# Recognition of a DUF4286 family protein by an antibody Fv

The site on this DUF4286 family protein from Pseudomonadota posed a problem of mixed chemistry. Along a helix and nearby loops, amides and carboxylates lay among tyrosine, proline and valine side chains. A binder had to cover the nonpolar surfaces while compensating the polar groups for the water it displaced.

Target sequence: MKFTYVVLTNPTSPEDEAEFNRWYTEQHLKDVLRVPGVVSAQRYKRTEKQRGSGPQQWSYLALYECDAKDPDVVTNGIQERYNTPDMVISPTLAEARYACYFEPITDVVRKPGA

Starting Fv: VH: EVQLVESGGGLIQPGGSLRLSCVVSGFKNFNNPLSWIRQAPGKGLEWVSVIFFSGRSKYADSVKGRFTISRDSSQNTLYLQMNSLRAEDTAVYYCARRDVRTMAWGQGTLVTVSS VL: DIQMTQSPSPLSASVGDRVTITCQASQDIDKHLNWYQQKPGKAPKLLIHDASTLEAGVPSRFSGSGSGTDFTFTISSLQPEDIATYYCQQIRRYRVTFGGGTKVEIK

Co-folded model of the target and the binder:
Amino acid sequence: MKFTYVVLTNPTSPEDEAEFNRWYTEQHLKDVLRVPGVVSAQRYKRTEKQRGSGPQQWSYLALYECDAKDPDVVTNGIQERYNTPDMVISPTLAEARYACYFEPITDVVRKPGA
Amino acid sequence: EVQLVESGGGLIQPGGSLRLSCVVSGFKNFNNPLSWIRQAPGKGLEWVSVIFFSGRSKYADSVKGRFTISRDSSQNTLYLQMNSLRAEDTAVYYCARRDVRTMAWGQGTLVTVSS
Amino acid sequence: DIQMTQSPSPLSASVGDRVTITCQASQDIDKHLNWYQQKPGKAPKLLIHDASTLEAGVPSRFSGSGSGTDFTFTISSLQPEDIATYYCQQIRRYRVTFGGGTKVEIK
Repeated sequence: MKFTYVVLTNPTSPEDEAEFNRWYTEQHLKDVLRVPGVVSAQRYKRTEKQRGSGPQQWSYLALYECDAKDPDVVTNGIQERYNTPDMVISPTLAEARYACYFEPITDVVRKPGA
Repeated sequence: EVQLVESGGGLIQPGGSLRLSCVVSGFKNFNNPLSWIRQAPGKGLEWVSVIFFSGRSKYADSVKGRFTISRDSSQNTLYLQMNSLRAEDTAVYYCARRDVRTMAWGQGTLVTVSS
Repeated sequence: DIQMTQSPSPLSASVGDRVTITCQASQDIDKHLNWYQQKPGKAPKLLIHDASTLEAGVPSRFSGSGSGTDFTFTISSLQPEDIATYYCQQIRRYRVTFGGGTKVEIK
């Protein structure tokens, strides 16, 4: 089945933000891509301008596109690697995070003629 | 420096229950895997259980169904609930925090299971 | 699981002797092997990580080598304070495993 792993994170402090980004971009994405069932990864930074005043506690997003028999394949692969040589975890990653799996309920819907 | 302090050990009869605690301090966050490792008197070191950041856990076959590892991130505390204790569970129980290349250890707490 | 076979067990040597302890992993663990010293009534003390890297404050008479499956721990000149049990540990996987230990005694 196909699903998207949505991860919202912060650095532990503003002083840690540069190392957090270096580690995540240069090491962590590659380590997560090695987990069975993970197909692609992309990182995002929250923009300064937002539509509304809703929850904006997360500065960074990672989206992982996955294809496995179920999300437990990815969860088991991550937990077995976490803080081993296969997946070094930076001390600059804040403990509080959002992480959730979502499955598509539509095809990709595109603007006509765009 | 990471510090781990175990407590809750003692003398218990076979079939009894005991809960171990481990307070962890000296780190920026509580994301690393936390483990229990035991050593029977005069014997080697045996991995018992681990709890991951996700909240999922793994157990040695010798303790599955009898022991439960858990954590309270608000108090930086790791627990081991031990049920249906047997004489062979007699050991010093160490709390340990894994990093990539090393582990930090507590000083251990003694559990004695004896009639 | 990765099995760790450690030898010799036990070991007797004289002060000043070169002591060699070996550890073999059942599968390739690269360099992810640690050496511990444990004295009676105490927690294991990490001496060496990554097969050969000494921890701060560890005397230079202690050394380690190896990678893959075969590892060696050496005390170049045994001292009376080195009486202890020594353990290897693989830390390649989330489930860490230990060698059976080598009790080092002075003759």

All structures and effects described here were computed predictions, not measurements, and real binding may differ. Antibody residues are marked HC (heavy chain) or LC (light chain) and numbered sequentially along each chain; unmarked residues belong to the target. Each mutant was made from, and compared with, the best design so far, called the template.

1. Against the target, the LC Y94R mutant was predicted to perform far worse than the template. LC Tyr94, in CDR-L3, had rested against Glu80. Arginine might in principle have paired with that carboxylate, but no reliable complex emerged, suggesting that a complementary charge could not stand in for the ring.

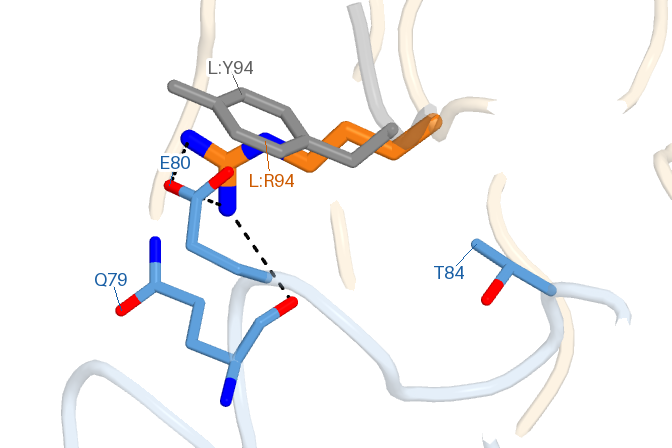
LC Y94R beside Gln79, Glu80 and Thr84, with the old side chain gray, the new one orange and target residues blue. Only one of the repeated predictions is pictured each time, with dashes for its possible hydrogen bonds; the description keeps to bonds found in a majority of the models.

2. Modelling HC N31I with LC R92S suggested far poorer binding. HC Asn31, in CDR-H1, had lain against Tyr82, while LC Arg92, in CDR-L3, had formed a salt bridge with Asp86. The mutant could not be placed with confidence. Serine lacked the charge and reach for that bridge, although the branched isoleucine may also have contributed.

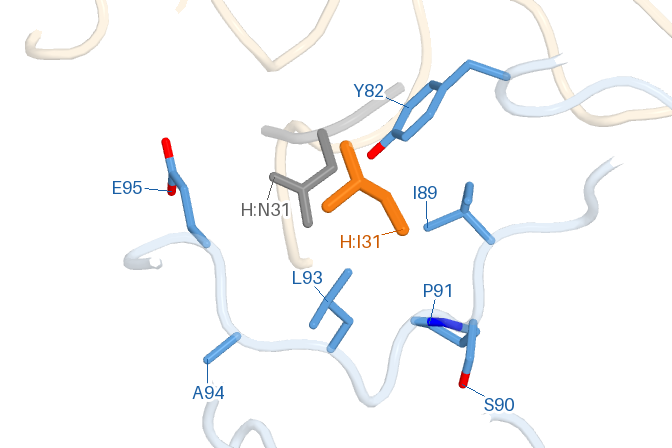
HC N31I with Tyr82 and target loop residues including Pro91, Leu93 and Glu95.

3. The computed outcome of HC F53K with HC R98K was a large loss of binding. HC Phe53, in CDR-H2, had packed against Arg97; HC Arg98, in CDR-H3, had touched Thr84 and hydrogen-bonded to the Asn83 backbone. The new binding mode was uncertain. One lysine may have met charge repulsion from Arg97, and the other may have missed the hydrogen-bonding geometry of arginine.

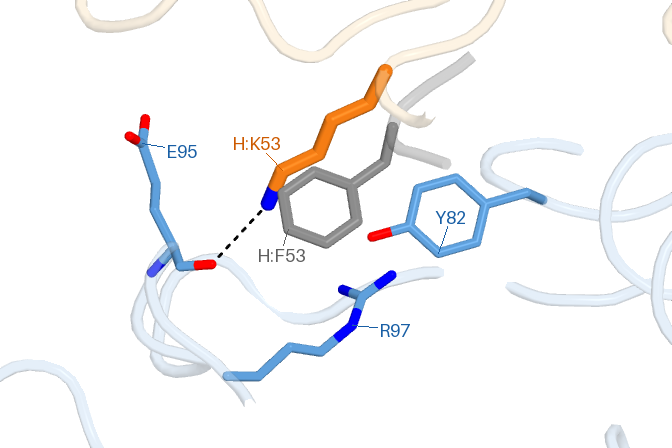
HC F53K near Tyr82, Glu95 and Arg97.

4. The predicted verdict on LC I91F with LC R92K was sharply reduced binding. In CDR-L3, LC Ile91 had only grazed Pro85, beside the bridge from LC Arg92 to Asp86. No dependable pose resulted, even with the charge preserved. Crowding by phenylalanine and the shorter reach of lysine were both possible causes.

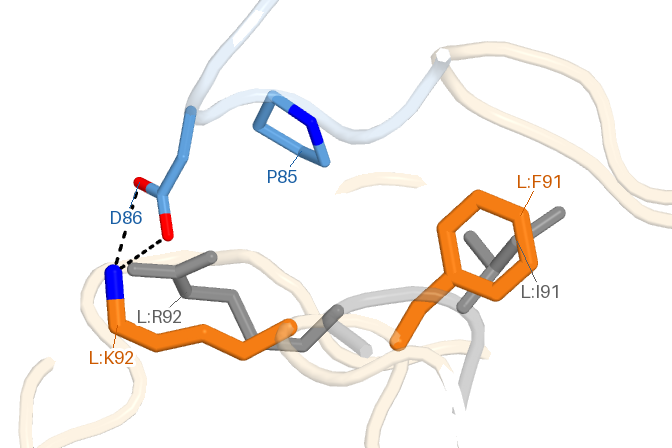
LC I91F and LC R92K beside Pro85 and Asp86.

5. The mutant carrying HC R56E and HC V100L was expected to perform far worse than the template. HC Arg56, in CDR-H2, had paired with Asp72, hydrogen-bonded to Asn76 and lain along Thr75 and Gln79. HC Val100, in CDR-H3, had fitted against Asn83, Pro85 and Val88. Glutamate may have been repelled by Asp72, or leucine may have spoiled a close fit; there was no trustworthy structure to decide between them.

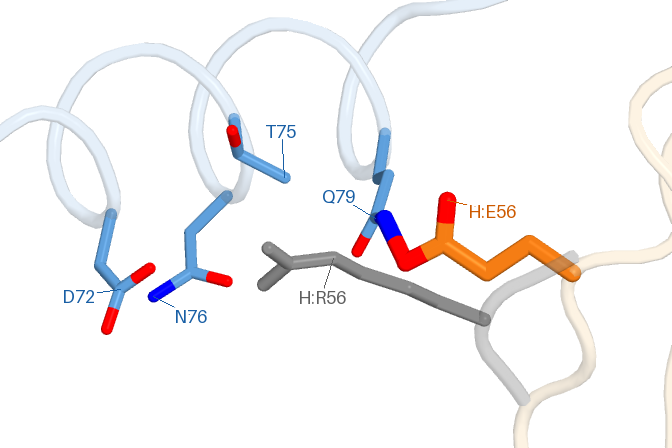
HC R56E with Asp72, Thr75, Asn76 and Gln79.

6. Modelling HC R56N with LC H32Y suggested better binding. HC Asn56 gave up the Asp72 salt bridge and instead hydrogen-bonded to Gln79 while packing against it, a plausible match of two amides. In CDR-L1, LC Tyr32 covered Pro85 as histidine had, perhaps offering the proline a broader aromatic face. Neither replacement could be credited alone, and both entered the template.

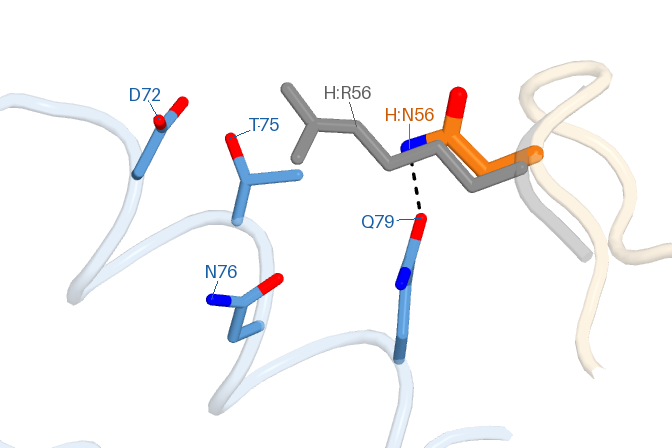
HC R56N with Asp72, Thr75, Asn76 and Gln79.

7. The predicted outcome of HC F52L was a large loss of binding. HC Phe52, in CDR-H2, had packed against Gln79, and with leucine the Fv found no convincing position. Since both side chains were nonpolar, the size or flatness of the ring probably mattered.

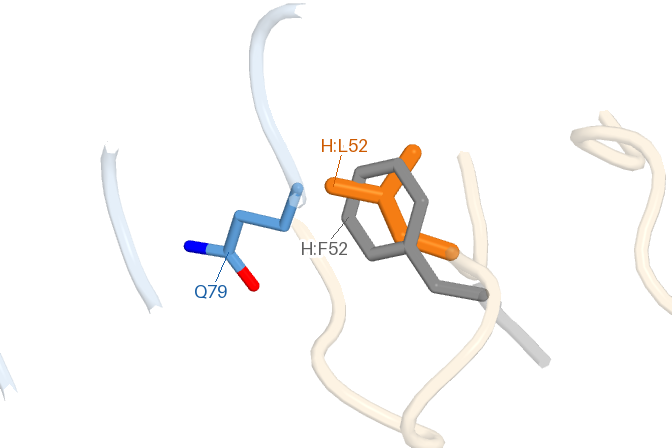
HC F52L beside Gln79.

8. The computed verdict on LC R92Q was greatly reduced binding. Glutamine could donate hydrogen bonds but could not reproduce the salt bridge to Asp86, and the complex was no longer well defined. This single replacement pointed to a need for the charged guanidinium group.

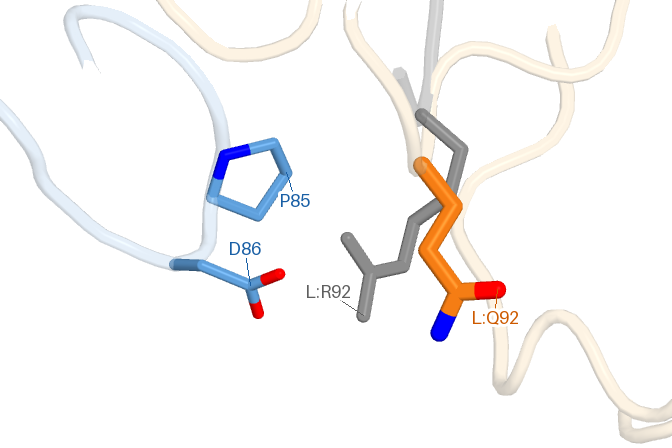
LC R92Q beside Pro85 and Asp86.

9. Against the target, the HC R98Y mutant was predicted to fare much worse than the template. Arginine had reached past Thr84 to bond with the Asn83 backbone; tyrosine gave no reliable pose. A rigid ring presumably could not imitate a flexible chain tipped with hydrogen-bond donors.

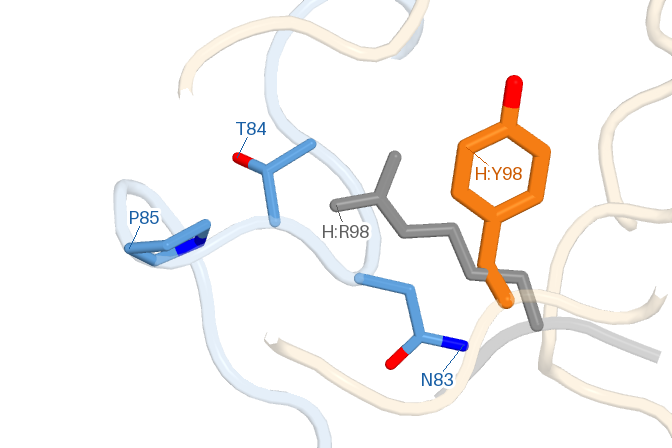
HC R98Y with Asn83, Thr84 and Pro85.

10. Modelling LC I91S with LC Y94L suggested poorer binding. LC Ser91 brushed Pro85 as isoleucine had, and LC Leu94 still met Glu80. Elsewhere, however, HC Asn56 lost its hydrogen bond to Gln79, HC Val100 its packing with Asn83, and LC Arg93 its salt bridge to Asp86. The smaller side chains may have altered how the whole Fv sat.

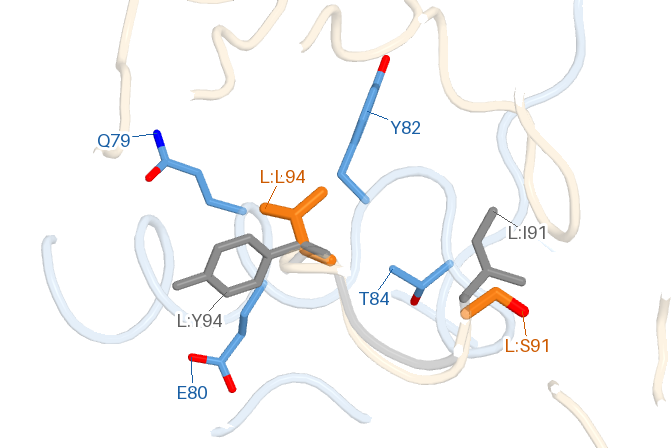
LC Y94L and LC I91S with Gln79, Glu80, Tyr82 and Thr84.

11. The expected outcome of HC F30L with LC R92K was a large loss of binding. HC Phe30, in CDR-H1, had packed against Glu95 and bonded to it through the backbone. The mutant's contacts could not be assigned confidently. Lysine at LC position 92 again accompanied a steep decline, casting suspicion on it as a partner for Asp86 without isolating its effect.

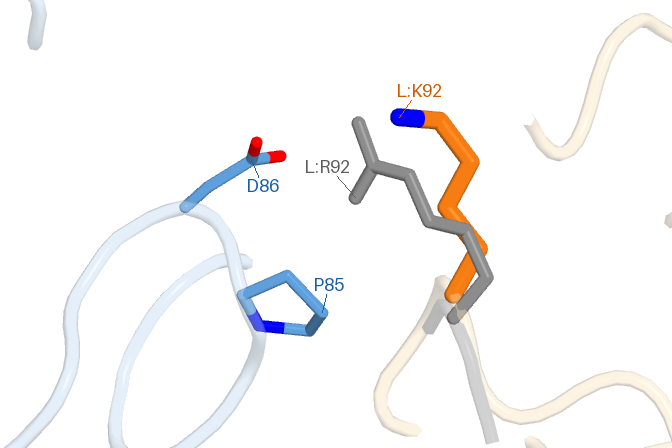
LC R92K beside Pro85 and Asp86.

12. The predicted verdict on HC F53I with HC S54N was essentially unchanged binding, and the template was retained. In CDR-H2, HC Ile53 kept the ring's contacts with Tyr82 and Glu95, but not with Arg97. HC Asn54 merely skimmed Thr75 and Gln79, where serine had hydrogen-bonded to Gln79. The lost contacts appeared dispensable in this setting.

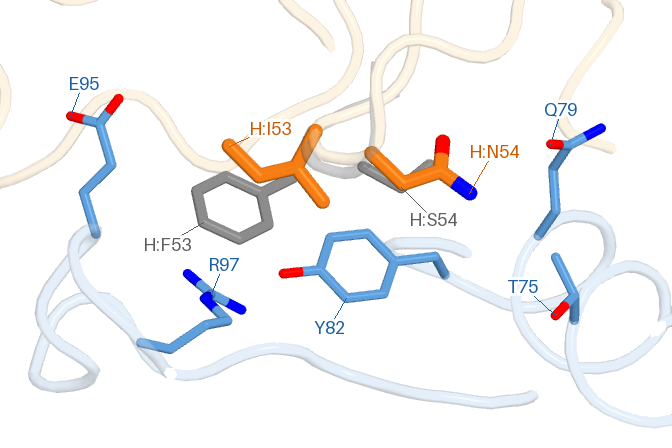
HC F53I and HC S54N with Thr75, Gln79, Tyr82, Glu95 and Arg97.

13. The mutant combining HC F30S and LC Y94W was predicted to perform better than the template. HC Ser30 offered Glu95 a hydroxyl hydrogen bond in place of nonpolar packing, and LC Trp94 laid a larger ring system against Glu80. Nearby, HC Asn29 gained a hydrogen bond to Tyr82 while releasing Glu95 and the Leu93 backbone, and HC Asn32 now bonded to and packed against Asn83. Either replacement may have produced the gain, and both were carried forward.

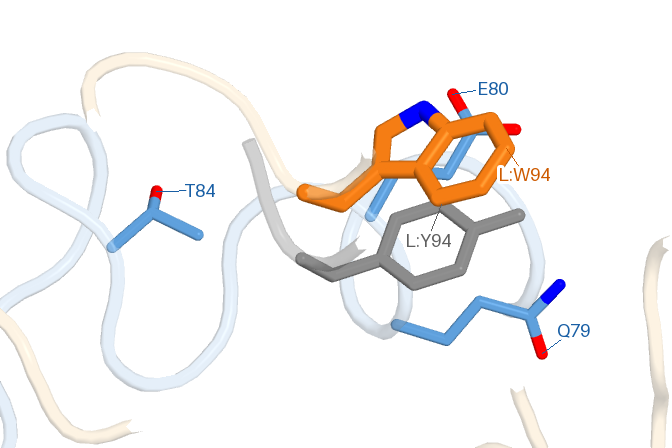
LC Y94W with Gln79, Glu80 and Thr84.

14. Modelling LC R93T suggested better binding, and this mutant became the template. The CDR-L3 arginine had formed a salt bridge with Asp86, whereas threonine scarcely reached Thr84. HC Asn29 gained a hydrogen bond to Arg97, and HC Phe52 lost contact with Glu80. These contacts did not readily explain the gain, although LC Arg92 may have made another bridge to Asp86 redundant.

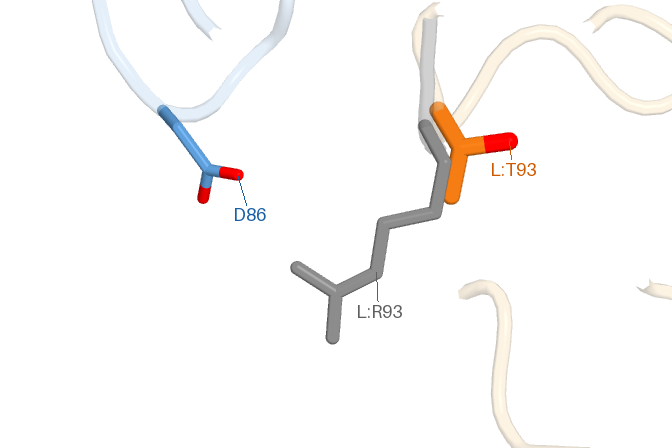
LC R93T near Asp86.

15. The computed outcome of LC R92G was a loss of binding. Arginine had packed against Pro85 and paired with Asp86; glycine made only glancing contact with Thr84 and Pro85. Hydrogen bonds also disappeared from HC Asn29 to Tyr82 and Arg97, and from HC Asn56 to Asn76, suggesting that LC Arg92 had helped to position the wider interface.

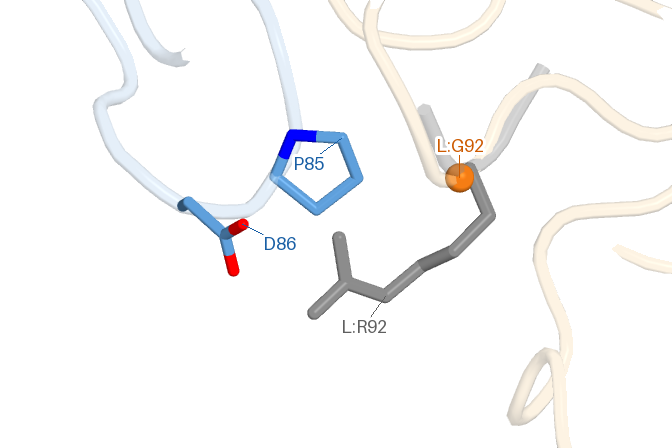
LC R92G beside Pro85 and Asp86.

The best design overall was mutant 14, carrying HC F30S, HC R56N, LC H32Y, LC R93T and LC Y94W. It was predicted to bind far better than the starting Fv, through a confidently modelled interface.

Final Fv: VH: EVQLVESGGGLIQPGGSLRLSCVVSGFKNSNNPLSWIRQAPGKGLEWVSVIFFSGNSKYADSVKGRFTISRDSSQNTLYLQMNSLRAEDTAVYYCARRDVRTMAWGQGTLVTVSS VL: DIQMTQSPSPLSASVGDRVTITCQASQDIDKYLNWYQQKPGKAPKLLIHDASTLEAGVPSRFSGSGSGTDFTFTISSLQPEDIATYYCQQIRTWRVTFGGGTKVEIK

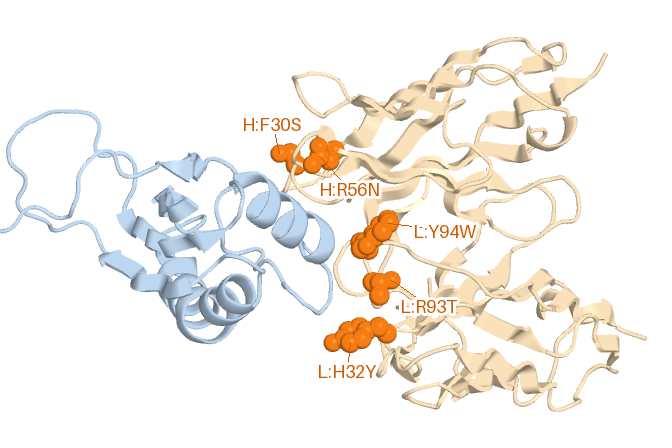
The whole final complex, with the target pale blue, the Fv pale orange and side chains that differ from the start as orange spheres.

The predictions favored a binder centered on the stretch from Gln79 to Asp86. Single replacements made the clearest case for LC Arg92 opposite Asp86, HC Arg98 at the Asn83 backbone and HC Phe52 against Gln79. Paired replacements supported, less directly, LC Tyr32 over Pro85, LC Trp94 against Glu80, and small polar side chains at HC positions 30 and 56 for Glu95 and Gln79. HC position 53 accepted either phenylalanine or isoleucine near Tyr82. The predictions disfavored exchanging either anchoring arginine, or giving up the ring at HC position 52 or LC position 94. They did not reward every salt bridge, since neutral threonine was preferred to arginine at LC position 93.